The target was phosphohistidine phosphatase from a Micrococcales bacterium.

Target sequence: MADAATGQQGADHTLVVMRHARAATGGVHDRDRELTSAGVRDAQQAGSWLATNGVVPDLVLCSQATRTRQTAAAVLDGLLAVDASVPPVVARDEIYHGGIDELMQVLAQTPATGGSRDVGTVMLIGHEPTMSALSAYLCGQGVSFPPAGMTVLTTRAPWPALRASTARLRHHRTP

Starting binder sequence: MILISKEELRKLVELALKNKSTLIVPFKDGGKVVLHFNKDFKSKDFSPDISVDEIVEKIYEKKK

In silico complex, binder last:
Amino acid sequence: MADAATGQQGADHTLVVMRHARAATGGVHDRDRELTSAGVRDAQQAGSWLATNGVVPDLVLCSQATRTRQTAAAVLDGLLAVDASVPPVVARDEIYHGGIDELMQVLAQTPATGGSRDVGTVMLIGHEPTMSALSAYLCGQGVSFPPAGMTVLTTRAPWPALRASTARLRHHRTP
Amino acid sequence: MILISKEELRKLVELALKNKSTLIVPFKDGGKVVLHFNKDFKSKDFSPDISVDEIVEKIYEKKK
Repeated sequence: MADAATGQQGADHTLVVMRHARAATGGVHDRDRELTSAGVRDAQQAGSWLATNGVVPDLVLCSQATRTRQTAAAVLDGLLAVDASVPPVVARDEIYHGGIDELMQVLAQTPATGGSRDVGTVMLIGHEPTMSALSAYLCGQGVSFPPAGMTVLTTRAPWPALRASTARLRHHRTP
Repeated sequence: MILISKEELRKLVELALKNKSTLIVPFKDGGKVVLHFNKDFKSKDFSPDISVDEIVEKIYEKKK
């Protein structure tokens, strides 16, 4: 007998996995490195691209590093530039320090458990090598993550049930 | 600029407090509220002893 769940009009969850945009080097602690002007423009273009492709985040999660927070702000500017909704941003140290397991826990805490369909698209902005590793883990194929590179993954799994190879790669975008 | 519902905002504030996170809520006019729960909570817009419910109410009121 076919699973009755396959006939239900279920919402896909969408995860955007993004490496922070190009950042300056030298003269400051790693945590405080800032985006270059080119990095800001790349992140803004990524935001506008997301909106025009129907992938507007409901929530952005990023590391506490300056460059990921600046990437998030620039993405939001790109969304605004094309009149898309602008989501809240949550910056967490676990995204700066953590590996895949920590990021899976961060995703599992996403308020889908609040019973709302409102958080259907989550964007995660972090660092290499963890962003490429997480993306490959979830969708079963690896792609390159240059600065501001991203993947868009879809899944029918609730956020707490995300696991290996449960997502499909829908887009891979680089600047 | 469309902010999330009051109930969704409450859950984000609760989550950010629990995980000692930074929550950034953008407004329609291009402004934003930044809440740093990973140290002494201070903001021009909120008293230091404000509750989760009060935080949510004040943010949601500013949305208007």

All structures and binding effects described here were computed, and would need to be confirmed by experiment.

We began with M1L and L23E, which together were predicted to diminish binding. The binder's Met1, in a loop, had packed against the target's Leu80, while Leu23, in its first strand, only grazed the target's Val89 and Val90. Afterward, the binder could not be placed reliably. A charge at position 23 may have unsettled the strand, though the two effects could not be separated. We kept the starting design as the parent sequence.

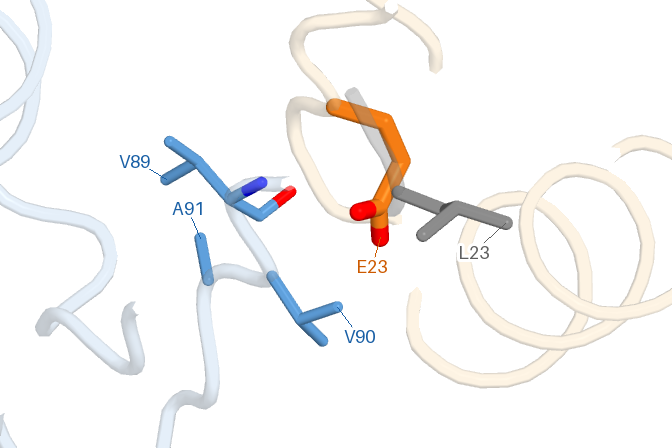
L23E beside the target's Val89, Val90 and Ala91, with the old side chain gray, the new one orange and target residues blue. Only one of the repeated predictions is pictured each time, with dashes for its possible hydrogen bonds; some don't hold up in repeat predictions, and the text doesn't count them.

Round two brought E8F and K11E, and a large predicted boost to binding. In the binder's first helix, Glu8 had made no steady contact, but Phe8 packed against the target's Pro111, Thr113 and Val119. Glu11 rested on Pro111, which Lys11 had only brushed, and the binder's Ser21 gained contact with the target's Arg92. An aromatic ring covering a largely nonpolar patch was a plausible explanation, although neither replacement was tested alone. Both entered the parent sequence.

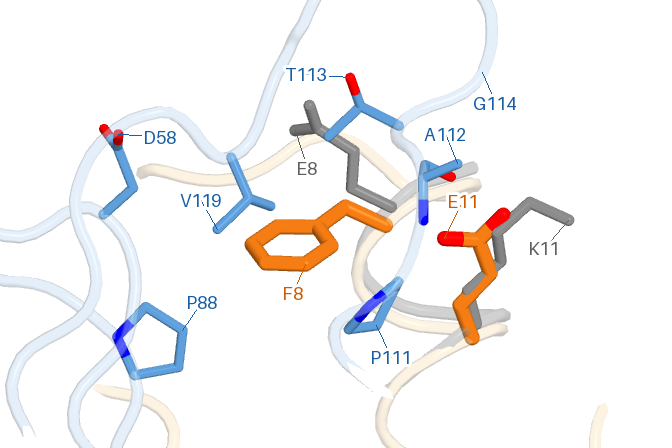
E8F and K11E with the target's Pro88, Pro111, Thr113 and Val119.

N19D with P26G was predicted to diminish binding. The binder's helical Asn19 had hydrogen-bonded to the target's Arg92 and Gln109. Asp19 formed a salt bridge with Arg92, but lost Gln109 and sat near the like charge of the target's Glu94. In the binder's strand, Pro26 had packed on the target's Val86, Pro87 and Pro88, whereas glycine scarcely reached Val86. The binder's Leu15 also left Gln109. New packing by its Leu3 and Lys32 apparently did not compensate, and we dropped the pair.

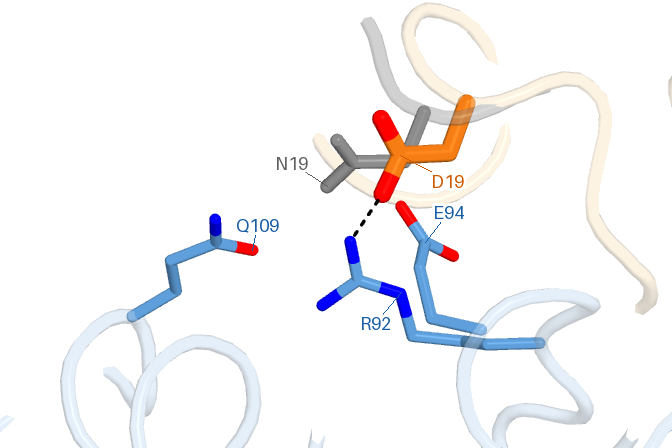
N19D near the target's Arg92, Glu94 and Gln109.

Paired with L3N in round four, P26G again came with diminished predicted binding. In the binder's opening loop, Leu3 had packed on the target's Val86, and Asn3 traded this for a hydrogen bond to the target's Ser85. Gly26 once more gave up the proline's packing, and the binder's Leu15 lost the target's Gln109. Stripping nonpolar contact from around Val86 probably cost more than the hydrogen bond returned, and the parent sequence stood.

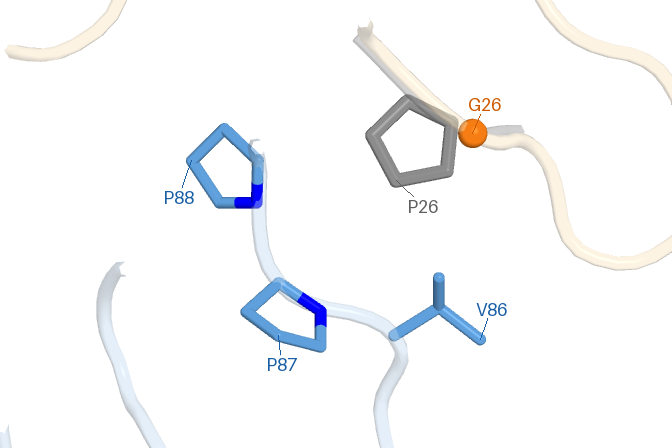
P26G opposite the target's Val86, Pro87 and Pro88.

Next came L15I and N19Q, both in the binder's first helix, and predicted binding diminished sharply. Leu15 had packed on the target's Gln109 and Pro111, but isoleucine, which branches closer to the backbone, kept only Pro111. The longer Gln19 held the target's Arg92 and lost the hydrogen bond to Gln109, while the binder's Ser21 slipped off Arg92. These chemically mild replacements may have spoiled a close fit, and neither was retained.

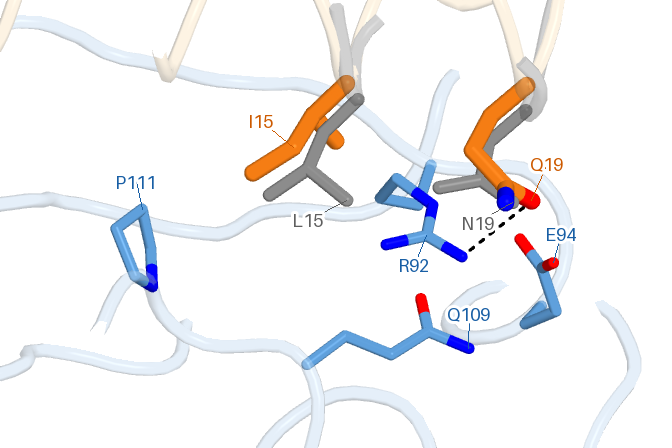
L15I and N19Q with the target's Arg92, Glu94, Gln109 and Pro111.

In round six, L3Y on its own was predicted to boost binding. Where the binder's loop leucine had packed only on the target's Val86, tyrosine covered Ser85 as well. Its broad ring presumably suited a surface that was partly polar and partly nonpolar. Tyr3 joined Phe8 and Glu11 in the parent sequence.

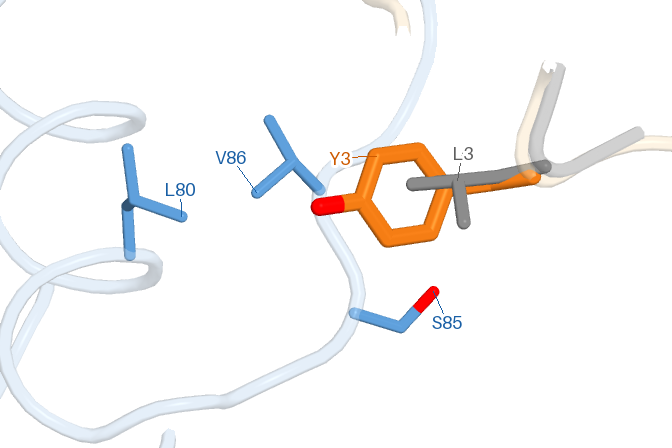
L3Y beside the target's Leu80, Ser85 and Val86.

S21A and N38M, both in binder loops, left predicted binding essentially unchanged. Ala21 gave up the serine's packing on the target's Arg92 and made only glancing contacts nearby. Met38 brushed the target's Gln64, just as asparagine had. Neither position seemed to bear much load, and we did not adopt the pair.

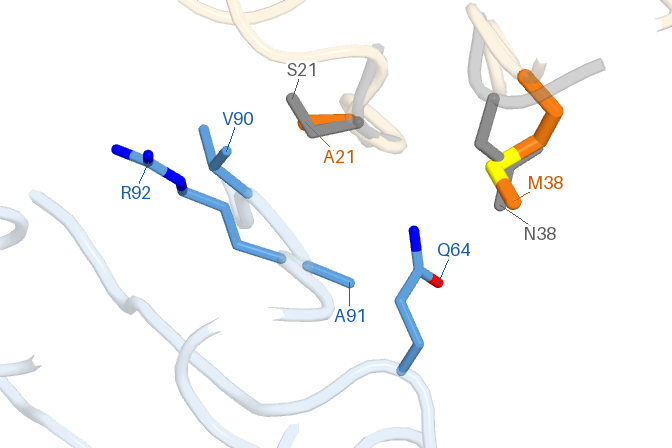
S21A and N38M near the target's Gln64, Val90, Ala91 and Arg92.

Round eight combined E7Q with S21H, and the prediction was for diminished binding. The binder's helical Glu7 had just reached the target's Ser116, and Gln7 had no stable partner. His21 packed on the target's Val90 and Arg92 and hydrogen-bonded to the arginine, while the binder's Leu15 gained the target's Pro111. However, the binder's Asn19 lost its packing on Arg92 and its hydrogen bond to the target's Gln109. The bulkier histidine may have displaced a more useful neighbor. We set both aside.

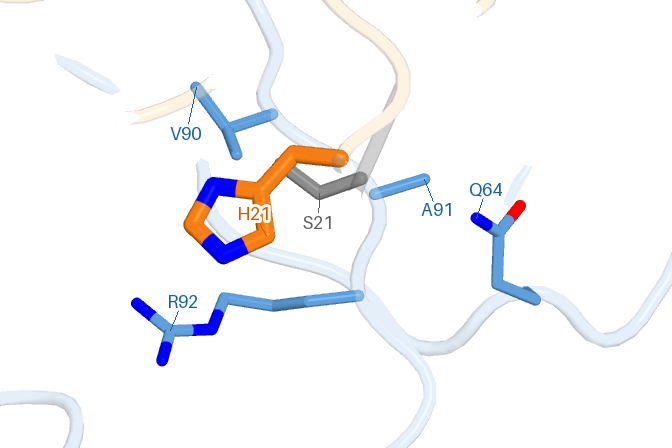
S21H with the target's Gln64, Val90, Ala91 and Arg92.

Y3E and I4G, adjacent in the binder's opening loop, were also predicted to diminish binding. Tyr3 had covered the target's Ser85 and Val86, and Ile4 its Pro88, but neither glutamate nor glycine held a steady contact. The binder's Pro26 picked up the target's Leu76, apparently too little to offset a loop that no longer packed, so the parent sequence remained.

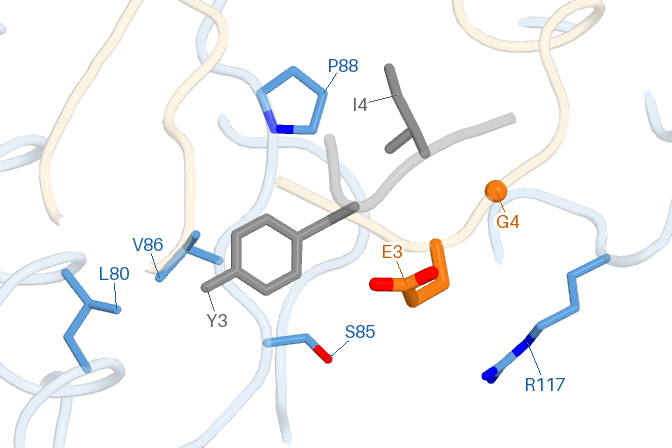
Y3E and I4G near the target's Ser85, Val86 and Pro88.

With L12P in round ten, predicted binding diminished greatly. Like leucine, the binder's Pro12 packed on the target's Leu59 and Pro88, and its Tyr3 even gained the target's Leu80. Yet Phe8 and Pro26 of the binder lost the target's Val119 and Pro88, respectively. Proline is shorter and lacks the backbone hydrogen a helix needs, so it probably distorted the first helix and shifted other contacts. Leu12 stayed.

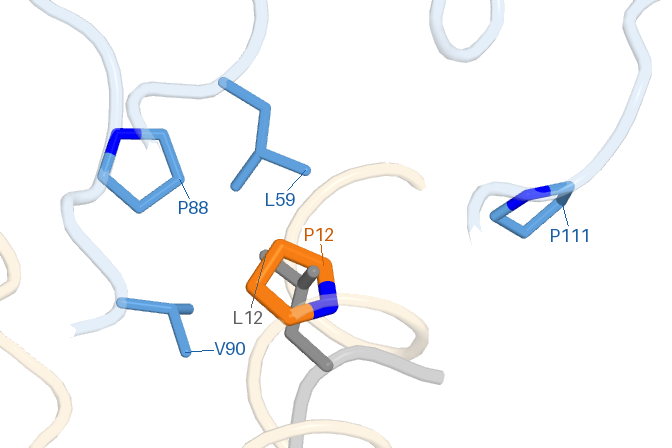
L12P against the target's Leu59, Pro88, Val90 and Pro111.

E11D made no appreciable difference to predicted binding. The shorter aspartate packed on the target's Pro111 as glutamate had, suggesting that this position on the binder's helix did not need the extra length. The parent sequence kept Glu11.

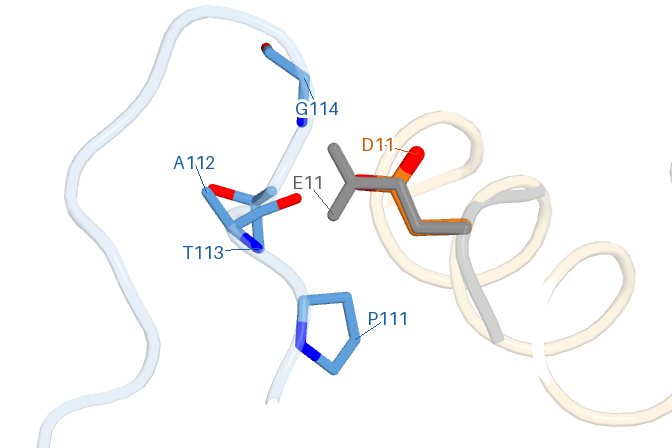
E11D beside the target's Pro111, Ala112, Thr113 and Gly114.

Round twelve, F8V with E11M, was predicted to diminish binding. In the parent sequence, Phe8 now packed on the target's Pro111, Arg117 and Val119, whereas the small valine only skimmed Val119. The binder's Met11 preserved the contact with Pro111. That pointed to the missing ring as the likelier cause, and both replacements were discarded.

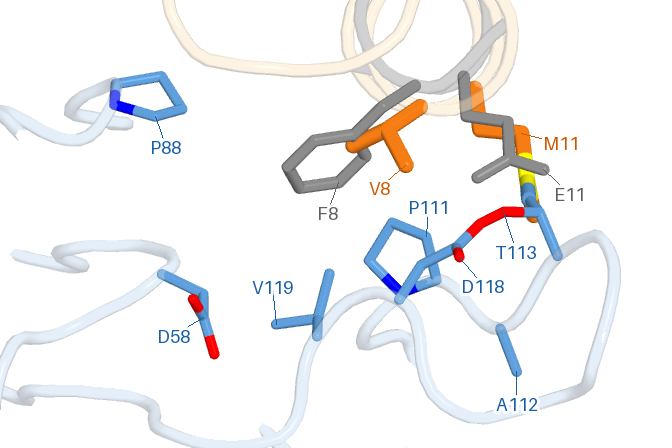
F8V and E11M with the target's Pro88, Pro111, Thr113 and Val119.

Predicted binding likewise diminished with Y3F and F8E. The binder's Phe3 packed on the target's Ser85 and Val86 without tyrosine's hydroxyl. Glu8, a return to the starting residue, touched the target's Thr113 but abandoned Pro111, Arg117 and Val119. A charged carboxylate seemed a poor substitute for a ring on that patch, and the parent sequence was unchanged.

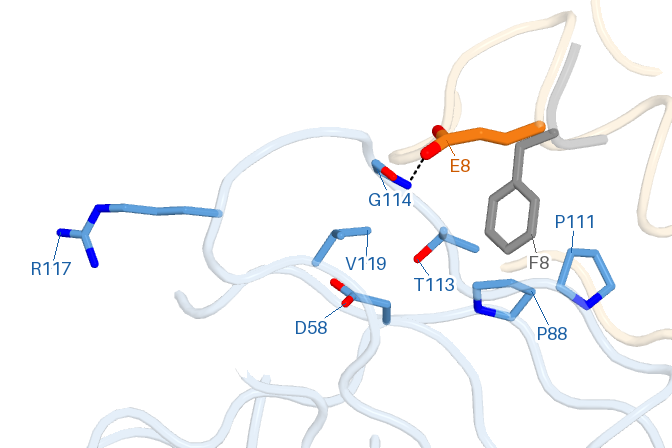
F8E near the target's Pro111, Thr113, Arg117 and Val119.

Y3K and L12A, in round fourteen, were predicted to diminish binding severely. No dependable binding arrangement emerged, so there were no new contacts to read. Lysine replaced the binder's ring over the target's Ser85 and Val86, and alanine removed most of the side chain that had met its Leu59 and Pro88. Losing both nonpolar supports may have been too much, and we kept neither replacement.

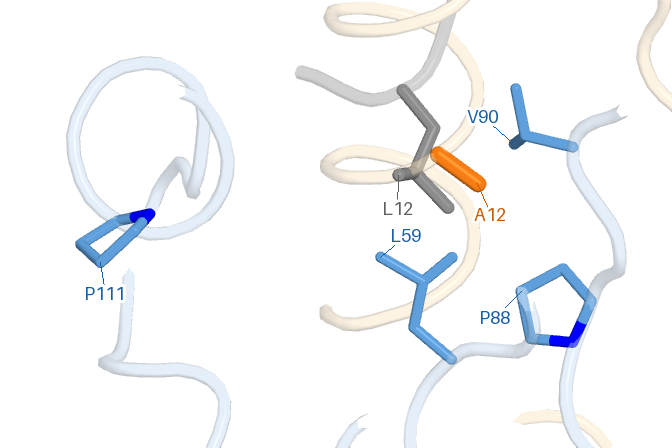
L12A opposite the target's Leu59, Pro88, Val90 and Pro111.

For E11Q, predicted binding stayed about level. The binder's neutral Gln11 packed on the target's Pro111 just as the acidic residues had, so negative charge appeared unnecessary there. Glu11 remained in the parent sequence.

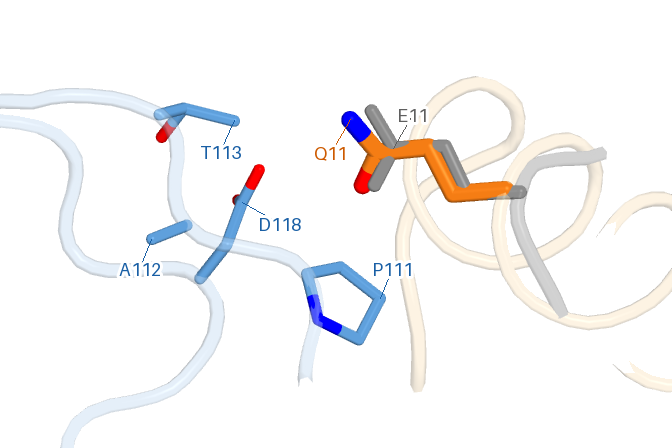
E11Q beside the target's Pro111, Ala112, Thr113 and Asp118.

Round sixteen joined N19Q to T22N and greatly diminished predicted binding. This time the binder's Gln19 kept its hydrogen bonds to the target's Arg92 and Gln109. In the binder's strand, Asn22 matched threonine's hydrogen bond to the target's Gln64 and its backbone pairing with Ala91, and Leu15 on the helix gained the target's Pro111. The contacts did not explain the outcome. Threonine generally suits strands better than asparagine, but N19Q had now featured in two steep declines, so either could have mattered. Both were dropped.

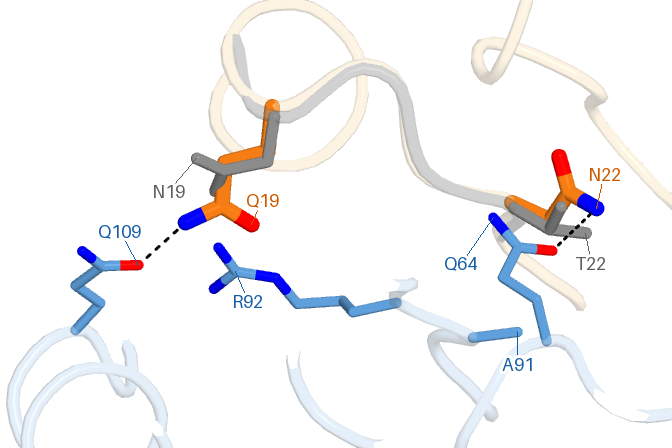
N19Q and T22N with the target's Gln64, Ala91, Arg92 and Gln109.

L23N alone was predicted to diminish binding drastically. The binder's Leu23 had only lightly touched the target's Pro88, Val89 and Val90, yet with asparagine the complex had no reliable arrangement, as in the round containing L23E. A hydrophobic side chain here may support the binder's fold, positioning Thr22 and Ile24 to pair their backbones with the target's Ala91 and Val89. We kept the leucine.

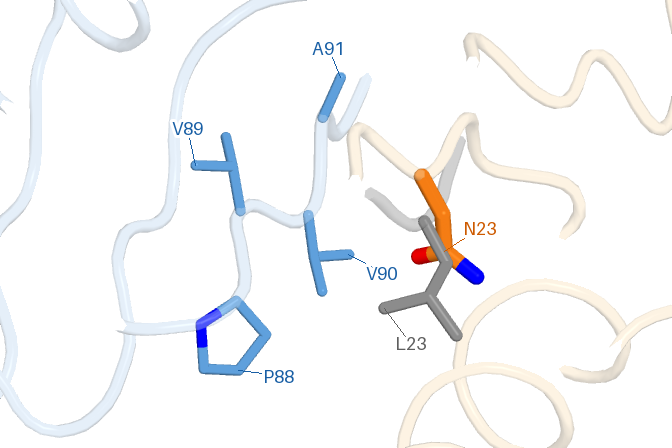
L23N beside the target's Pro88, Val89, Val90 and Ala91.

In round eighteen, Y3V with F8Y was predicted to diminish binding. The binder's short Val3 made no lasting contact. Its Tyr8 hydrogen-bonded to the backbone of the target's Asp58 and packed on Pro88 and Val119, but left Pro111 and Arg117, while the binder's Leu12 lost the target's Leu59. The hydroxyl may have drawn the ring out of place, though the loss at position 3 could also account for the result. Neither was carried forward.

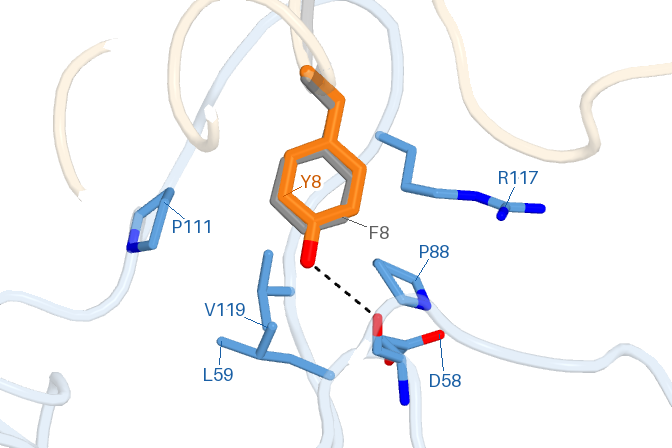
F8Y with the target's Asp58, Pro88, Pro111, Arg117 and Val119.

S5T left predicted binding much as it was. Neither serine nor threonine in this binder loop made steady contact with the target, so the added methyl group had no evident role, and we kept Ser5.

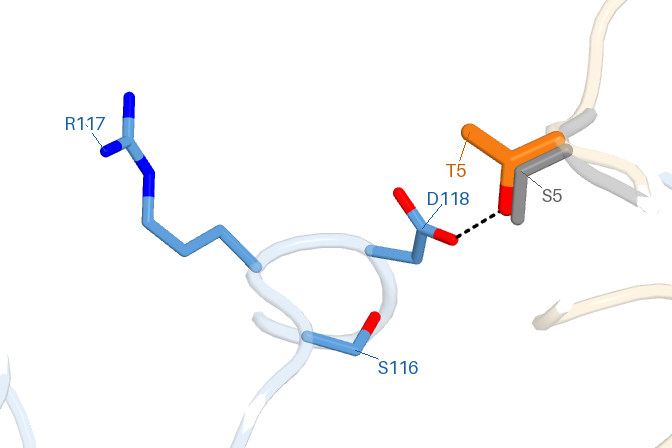
S5T near the target's Ser116, Arg117 and Asp118.

The best design overall was therefore the parent sequence from round six, carrying L3Y, E8F and K11E. It had a confidently modelled interface and was predicted to bind far better than the starting design.

Final binder sequence: MIYISKEFLRELVELALKNKSTLIVPFKDGGKVVLHFNKDFKSKDFSPDISVDEIVEKIYEKKK

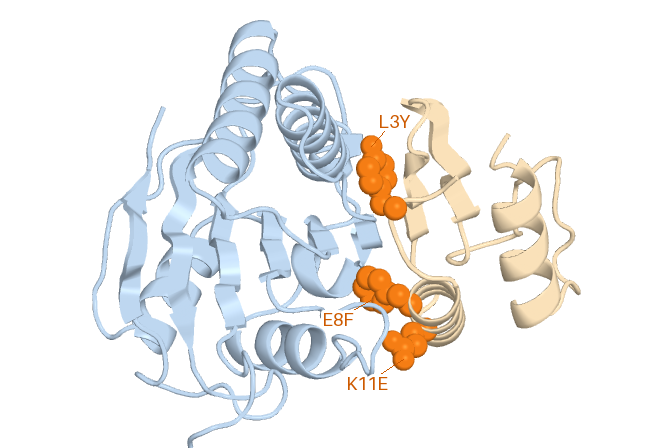
The whole final complex, with the target pale blue, the binder pale orange and side chains that differ from the start shown as orange spheres.

For this target, the predictions favored broad nonpolar packing alongside a paired strand. They preferred phenylalanine at binder position 8, against the target's Pro111, Arg117 and Val119, and tyrosine at position 3, over its Ser85 and Val86. The binder's Ile4, Leu12 and Pro26 surrounded the target's Pro88, with Leu12 also reaching Leu59. Thr22 and Ile24 supplied the binder's backbone pairing, and the hydrophobic Leu23 between them mattered despite its slight contact. Leu15 and the short, neutral Asn19 of the binder served the target's Gln109, with Asn19 also holding Arg92.

Binder position 11 tolerated glutamate, aspartate or glutamine, and positions 5, 21 and 38 accepted the modest replacements tried. The predictions argued against proline at position 12 and polar residues at 23. With less certainty, because these came in pairs, they also disfavored small or charged residues at 3 and 8, glycine at 4 or 26, alanine at 12, histidine at 21, and even conservative replacements at 15, 19 and 22. A new hydrogen bond or salt bridge did not improve predicted binding in any design that gave up existing packing along the way.